Tuning a nanobody against a glyoxalase family enzyme

The target, a catechol 2,3-dioxygenase-like enzyme of the lactoylglutathione lyase family: MSAIFNHTIIAAADPAESAQFYVDILEAEHTESWGVFSNIMLSEGVMLQFASPPPGFDISPVHMAFLCTDDHFDRAVALLNERSLEYWADPQRSRLQETNTGHGGRGVYFLDPSGMYLELITKPYL

The starting nanobody: QVQLQESGGGLVQAGGSLRLSCAASGSVSSIKLYGWYRQAPGKEREFVATINRKDKTLYADSVKGRFTISRDNAKNTVYLQMNSLKPEDTAVYYCAVFPLVFTSYDAWEAYWGQGTQVTVSS

This is the structural model for those sequences.
């Protein structure tokens, strides 16, 4: 039995804006926030925390993939379309405004407000 | 665990120059980013300039071309050379240093100097 992922900090230019974006897309909940953090809670007690690095601090992009149901996937893509946000079927961003089925389920790539590289999938494929 | 000593502020006529200094002591090897911020009366503290350990700089648009941030690693000192000063530059200037320490309760927290007053008369 492995360790369980519990929490992480995501760099955000605007922590409250990023927290709300993840709540909307992942159907997560805002939770008690403190200090410089805006915090959200996913299923199984996993917390994502958002904080703003100072200007001039180098931040590498991070890729994160989230597993969801087919119904949730449909709601998320509809939300991306409603907000006129770009999304892609592929990690190279060549198939604009498309989703994929190449991994046994459905998948989609998009960016969070600060450029973090996100993915929704309906079936694990790794 | 880092102490900062600022100097170089004062009164200067518009078009003049000042050089601010900030000497760091204590756990200086942990510092990843050095910066200058300022706060004018009735306004929030704003970013002025930063320099990292590789000497990469970033400036607020309002000071580009007039201000230069630099460091002397041997002295653990960061400088702000301020040229072509304007009355709008009048503020308390703060030195800030950022260690690479973050946890679920503290992320990118700075150590701050006490501030030094810069007053630019017209």
């Amino acid at each position: 039995m492995s360790a369980i992922f519990n929490h992480t900090i995501i760099a955000a230019a605007d922590p409250a804006e990023s927290a709300q974006f993840y709540v909307d897309i992942l159907e997560a909940e805002h939770t008690e926030s403190w200090g410089v953090f805006s915090n959200i809670m996913l299923s199984e007690g996993v917390m994502l925390q958002f904080a703003s690095p100072p200007p001039g601090f180098d931040i590498s992009p991070v890729h994160m993939a989230f597993l969801c149901t087919d119904d949730h996937f449909d709601r998320a893509v509809a939300l991306l379309n409603e907000r006129s946000l770009e999304y892609w079927a592929d990690p190279q961003r060549s198939r604009l405004q498309e989703t994929n089925t190449g991994h046994g389920g459905r998948g989609v790539y998009f960016l969070d407000p600060s450029g973090m590289y996100l993915e929704l999938i309906t079936k694990p494929y790794l | 665990q880092v102490q900062l000593q600022e100097s170089g502020g004062g009164l200067v006529q518009a078009g003049g120059s000042l050089r601010l200094s900030c000497a760091a002591s204590g756990s200086v090897s942990s510092i990843k980013l050095y910066g200058w911020y300022r706060q004018a009366p009735g306004k929030e503290r704003e970013f002025v300039a930063t320099i990292n350990r590789k000497d990469k700089t970033l400036y607020a648009d309002s000071v580009k071309g007039r201000f230069t941030i630099s460091r002397d690693n041997a002295k653990n000192t960061v400088y702000l050379q301020m040229n072509s000063l304007k009355p709008e530059d009048t503020a308390v200037y703060y030195c800030a240093v950022f260690p690479l320490v973050f946890t679920s309760y503290d992320a990118w927290e700075a150590y701050w100097g006490q501030g030094t007053q810069v007053t630019v008369s017209s």

The site combines strand residues, including His7, Ile9 and Gln49, with two loops. One carries Trp34, Val36 and Phe37, and the other runs through Pro54, Pro55, Gly56, Phe57 and Asp58. The nanobody meets them with its three binding loops, CDR1 to CDR3, and a little framework. Numbering is sequential along each chain, with no antibody scheme applied.

All structures and outcomes here are computed, and none is measured.

Is binding lost when the nanobody's leucine 33 changes to lysine? Result: yes, predicted binding declines sharply. In CDR1, Leu33 rests against the target's Pro54, Gly56 and Phe57, while the lysine variant finds no reliable placement. A charged tip probably suits this nonpolar patch poorly, and the leucine stays.

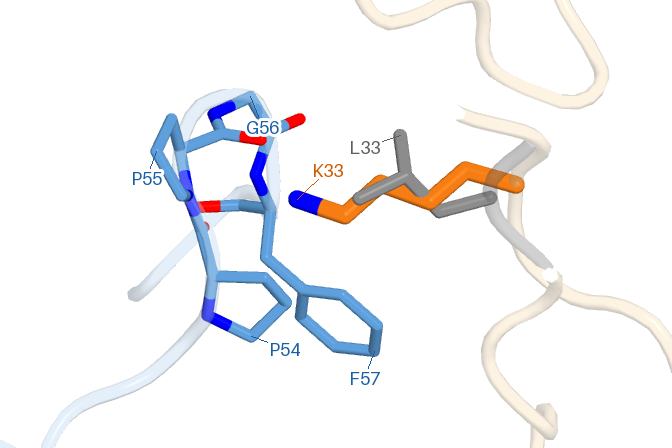
Leucine 33 to lysine, overlaid on the earlier pose by target Pro54 to Phe57, with the old side chain gray, the new one orange and target residues blue. The close-ups each come from a single predicted structure, whose polar contacts are dashed; a bond that most other predictions lack is treated as absent in the text.

Is the alanine 107 to glutamate variant worse at binding than the starting design? Result: yes, it is predicted to be worse. Ala107 in CDR3 sets its methyl group against the target's Phe37. With glutamate the binding position becomes uncertain, perhaps because the spot has little room for bulk or charge. Alanine stays.

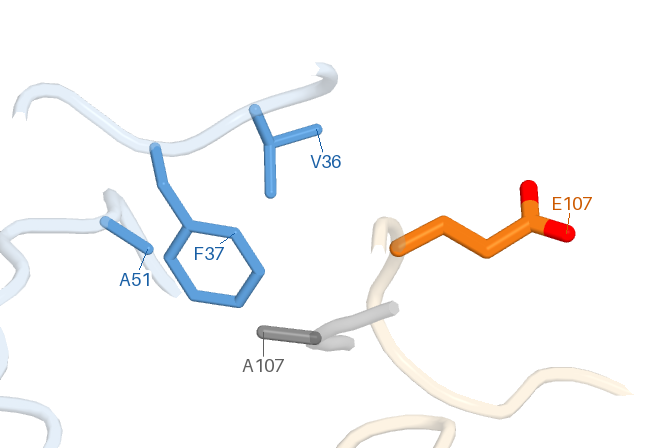
Alanine 107 to glutamate, with target Val36, Phe37 and Ala51.

Does changing phenylalanine 102 to valine give a design that outperforms the start? Result: yes, it is predicted to bind better. Either side chain at this CDR3 position touches the target's Ile9, and the nanobody's Phe98 now also reaches the target's Phe57. The smaller residue may let the loop settle differently. This becomes the best design so far.

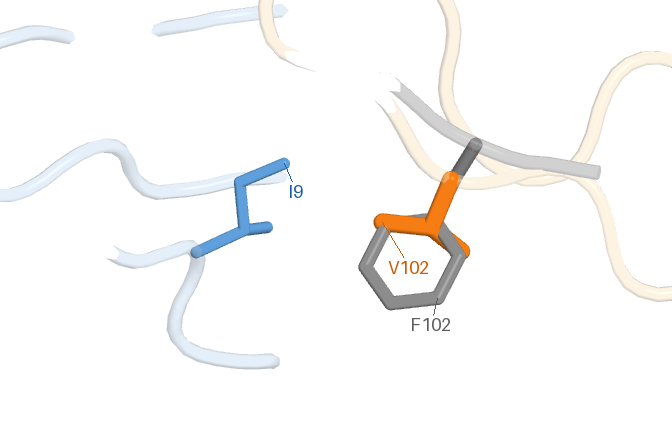
Phenylalanine 102 to valine, beside target Ile9.

Does binding suffer with phenylalanine 98 to leucine? Result: yes, computed binding falls steeply. The ring of Phe98 in CDR3 lies against the target's Pro54 and Phe57, but the leucine variant has no dependable pose. Leucine is also hydrophobic, so what it lacks is probably the broad, flat face that aromatics offer to proline and to other rings. Phe98 remains.

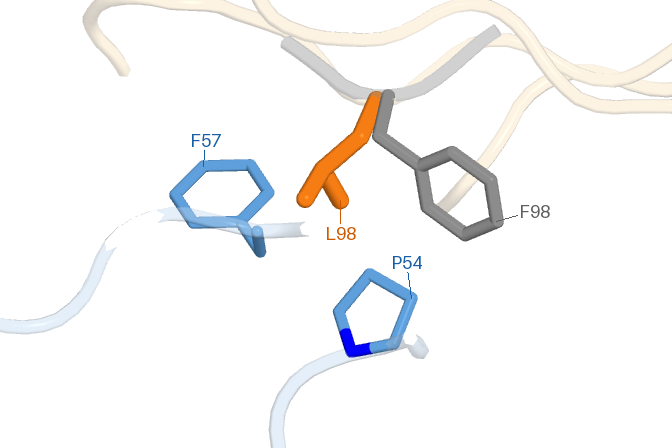
Phenylalanine 98 to leucine, overlaid on the earlier pose by target Pro54 and Phe57.

Is a variant with leucine 58 to methionine, serine 104 to aspartate and tyrosine 105 to histidine worse than the best design so far? Result: no, it is predicted to be equivalent. Met58 in CDR2 keeps the leucine's contact with the target's Pro55 and adds Gly56. In CDR3, Asp104 gives up serine's side-chain hydrogen bonds to the target's His7 and Gln49 but keeps the backbone bonds to Trp34 and Gln49. His105 only grazes Trp34, where tyrosine lay against it. Gains and losses may cancel, and the set is not kept.

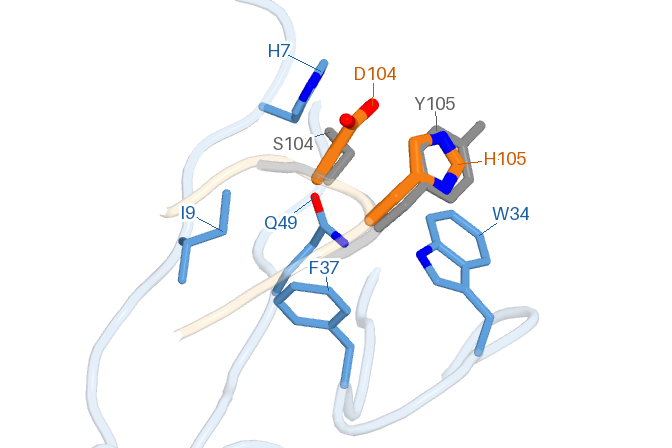
Serine 104 to aspartate and tyrosine 105 to histidine, with target His7, Trp34 and Gln49.

Do leucine 33 to glycine, phenylalanine 98 to tyrosine and aspartate 106 to glutamate together outperform the best design so far? Result: no, the variant underperforms in the prediction. Gly33 retains just a trace of contact with the target's Phe57. Tyr98 preserves the ring contacts, and CDR3 position 106 still only brushes the target's Phe37. The nanobody's Lys56 gains a salt bridge to the target's Asp58, but its Trp108 loses the target's Phe57 and Ile59. The missing leucine is a plausible cause, though not an isolated one. All three are dropped.

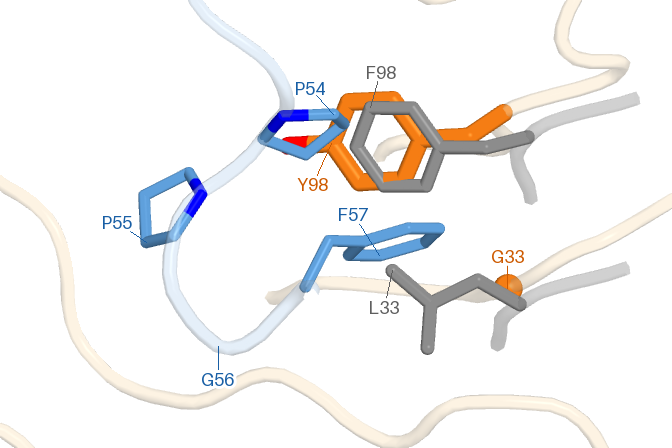
Phenylalanine 98 to tyrosine and leucine 33 to glycine, with target Pro54 to Phe57.

Is binding lost with leucine 58 to threonine? Result: no, predicted binding is preserved. The shorter threonine hardly reaches the target's Pro55, which leucine touches directly, and a hydrogen bond from the nanobody's Asn52 to the target's Asp58 also goes. Neither contact seems essential. With nothing gained, Leu58 stays.

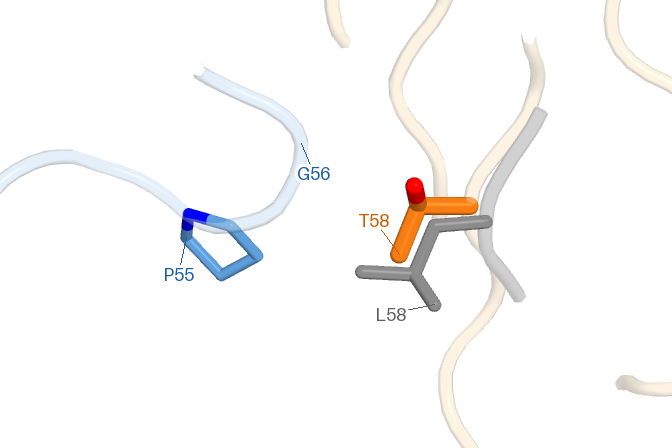
Leucine 58 to threonine, with target Pro55 and Gly56.

Do asparagine 52 to serine, valine 102 to leucine and serine 104 to arginine make a worse binder? Result: no, the computed outcome is about the same. Ser52 in CDR2 drops the hydrogen bond to the target's Asp58, while Leu102 still meets Ile9. Arg104 trades serine's side-chain bonds for contact with the target's Trp34 and Met47, and the backbone bonds again survive. These may matter more than the side chain's own. The set is not adopted.

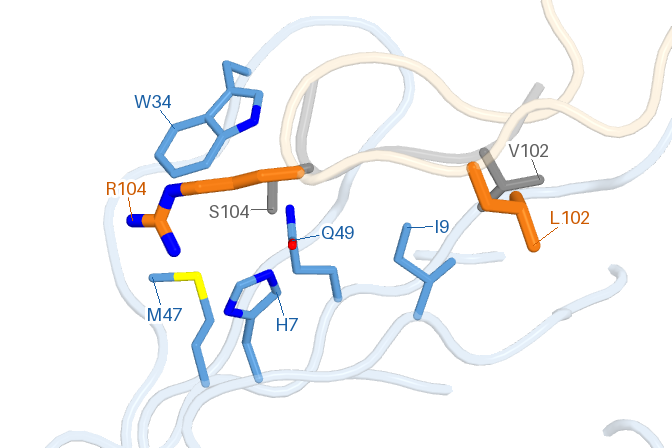
Serine 104 to arginine and valine 102 to leucine, with target Ile9, Trp34, Met47 and Gln49.

Does a variant with leucine 33 to serine, phenylalanine 98 to leucine and leucine 100 to isoleucine outperform the best design so far? Result: no, it is predicted to do far worse. All three original residues touch the target's Phe57, and the variant cannot be placed with confidence. Leucine at 98 is already very costly alone, so this round says little about Ser33 or about Ile100 in CDR3. None is kept.

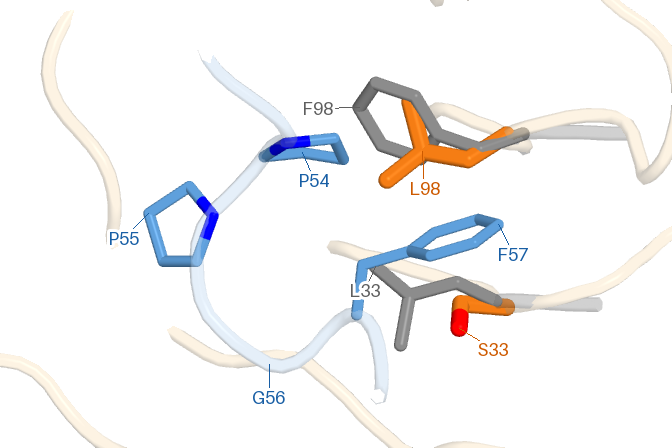
Leucine 33 to serine and phenylalanine 98 to leucine, overlaid on the earlier pose by target Pro54 to Phe57.

Is binding lost with serine 30 to leucine, lysine 32 to glutamate and aspartate 106 to phenylalanine? Result: no, predicted binding is gained. The changed residues' own contacts do not explain it. In CDR1, position 30 still has no lasting contact and Glu32 leans on the target's Phe57 as lysine did, while Phe106 only skims Phe37. Elsewhere in CDR3, Trp108 gains the target's Ile9 and Glu109 gains Val36, suggesting a better seated loop. No single change can take the credit, and all three enter the best design so far.

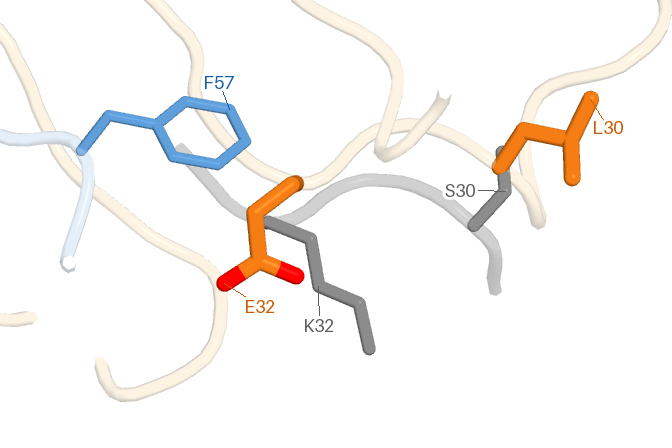
Lysine 32 to glutamate and serine 30 to leucine, with target Phe57.

Is a variant with asparagine 52 to glutamine, tyrosine 105 to phenylalanine and glutamate 109 to serine worse at binding? Result: yes, it is modelled as worse. Where asparagine now has only a faint contact, the longer Gln52 hydrogen bonds to the target's Asp58 and the backbone of Gly56. Phe105 stays against Trp34, but Ser109 lets go of Val36. The lost contact or the missing tyrosine hydroxyl could be responsible, and the added hydrogen bonds do not rescue the set. It is discarded.

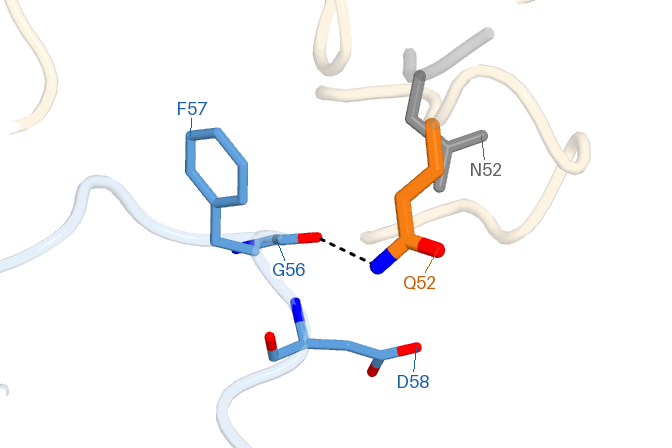
Asparagine 52 to glutamine, with target Gly56, Phe57 and Asp58.

Does serine 104 to glutamate outperform the best design so far? Result: no, the two are predicted to perform alike. Glutamate loses the side-chain hydrogen bonds to the target's His7 and Gln49 and holds the backbone bonds to Trp34 and Gln49. As a lone change, it is firmer evidence that the hydroxyl is replaceable. Ser104 stays.

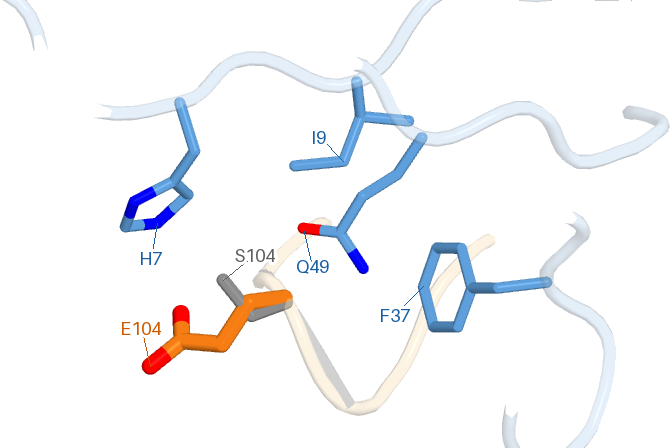
Serine 104 to glutamate, with target His7, Ile9, Phe37 and Gln49.

Does binding decline with lysine 54 to arginine? Result: no, it holds steady in the prediction. Lys54 in CDR2 has no persistent partner, whereas arginine forms a salt bridge with the target's Asp58. Charge pairs at the edge of an interface compete with water, which may be why this one adds nothing evident. Lysine is retained.

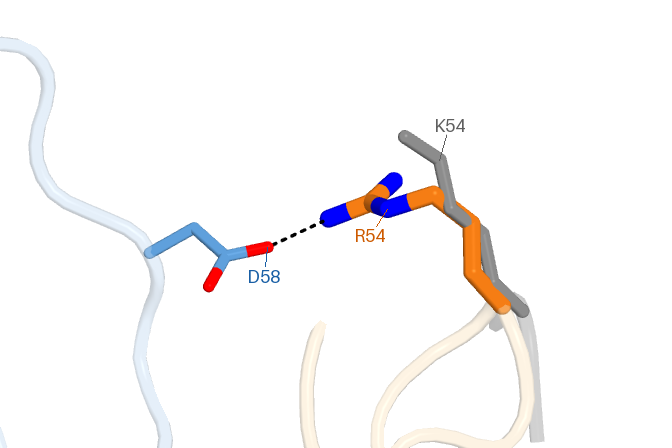
Lysine 54 to arginine, beside target Asp58.

Is the serine 104 to asparagine variant worse than the best design so far? Result: yes, it is predicted to bind less well. Asparagine keeps the backbone bonds to the target's Trp34 and Gln49 and loses the side-chain bonds to His7 and Gln49. Glutamate does the same without a penalty, so the contacts leave this difference unexplained. Serine remains.

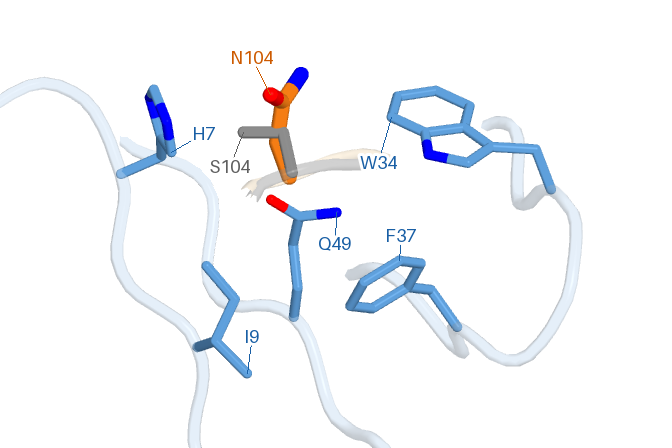
Serine 104 to asparagine, with target His7, Trp34, Phe37 and Gln49.

Does the phenylalanine 98 to tryptophan variant bind better? Result: no, the computed outcomes are alike. The larger ring still covers the target's Pro54 and Phe57. The nanobody's Trp108 picks up the target's Ile10, while its Leu100 loses Phe57. Set beside the leucine result, this suggests that position 98 needs an aromatic face but gains nothing from extra size. Phe98 stays.

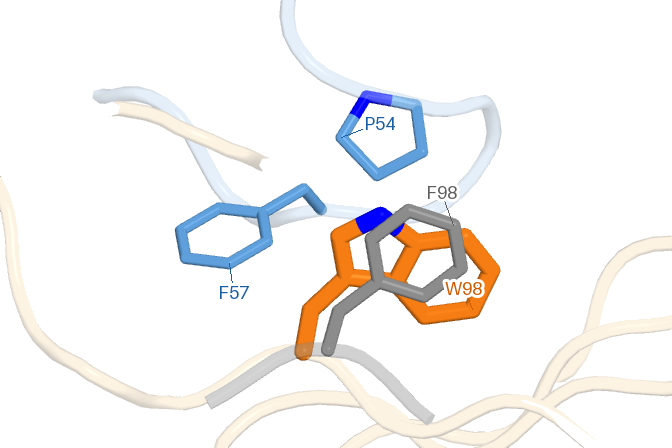
Phenylalanine 98 to tryptophan, with target Pro54 and Phe57.

Is binding lost with valine 102 to phenylalanine? Result: no, predicted binding improves. Valine touches only the target's Ile9, while the ring now spans Ile9 and Phe57. The gain comes even though the nanobody's Ser104 loses its side-chain bond to Gln49 and its Glu32 sits near the target's similarly charged Asp58. This reverses the third round, when phenylalanine reached Ile9 alone. The intervening changes at 30, 32 and 106 may let it bridge the two surfaces. Phe102 joins the best design so far.

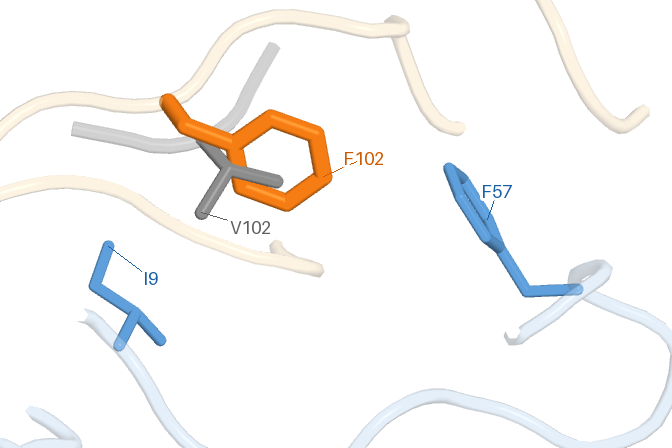
Valine 102 to phenylalanine, with target Ile9 and Phe57.

Is the tyrosine 105 to aspartate variant a worse binder? Result: yes, it is predicted to be far worse. Tyr105 lies against the target's Trp34, while aspartate scarcely meets Trp34 or Phe37, and the nanobody's Phe102 loses Phe57. Histidine also makes little contact here yet is tolerated in a combination, so the cost may come from placing a short, charged group beside aromatic rings. Tyrosine stays.

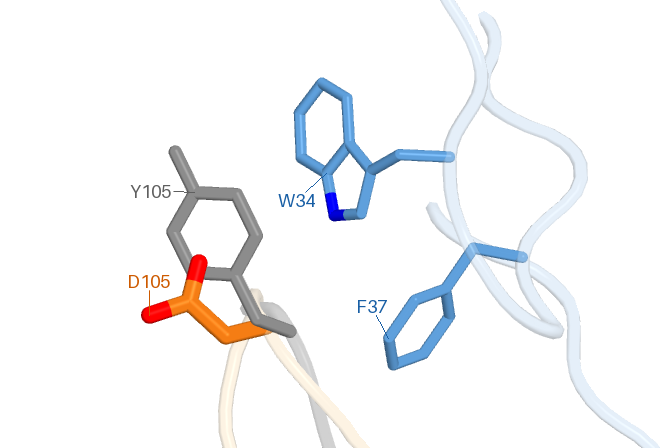
Tyrosine 105 to aspartate, with target Trp34 and Phe37.

The best design overall comes from round 16: QVQLQESGGGLVQAGGSLRLSCAASGSVSLIELYGWYRQAPGKEREFVATINRKDKTLYADSVKGRFTISRDNAKNTVYLQMNSLKPEDTAVYYCAVFPLVFTSYFAWEAYWGQGTQVTVSS

It differs from the start by serine 30 to leucine, lysine 32 to glutamate and aspartate 106 to phenylalanine. Its predicted binding is far better than the start's, with moderate confidence in the modelled interface.

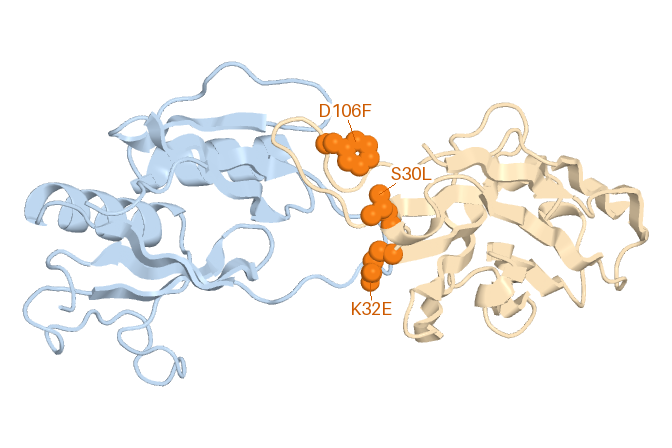
The final complex, with the target pale blue, the nanobody pale orange and the side chains that differ from the start as orange spheres.

For this target, the predictions favor nonpolar cover over the loop from Pro54 to Phe57, supplied by the nanobody's leucine at 33 and an aromatic ring at 98, with Leu100 alongside. Position 102 suits a hydrophobic residue against the target's Ile9, with phenylalanine preferred when it can also reach Phe57. Toward the target's Trp34 and Phe37, they favor tyrosine at 105 and a small residue at 107. The nanobody's Trp108 spans the strands and the proline-rich loop, and its Phe47 and Thr50 hold the target's Pro55, though none of these is varied.

Position 104 keeps its backbone hydrogen bonds with every side chain tried, and serine or glutamate serves equally in the predictions. Nanobody positions 54 and 58 look tolerant, and extra polar bonds to the target's Asp58 bring no predicted gain. The choices to avoid are lysine at 33, leucine at 98, asparagine at 104, aspartate at 105 and glutamate at 107.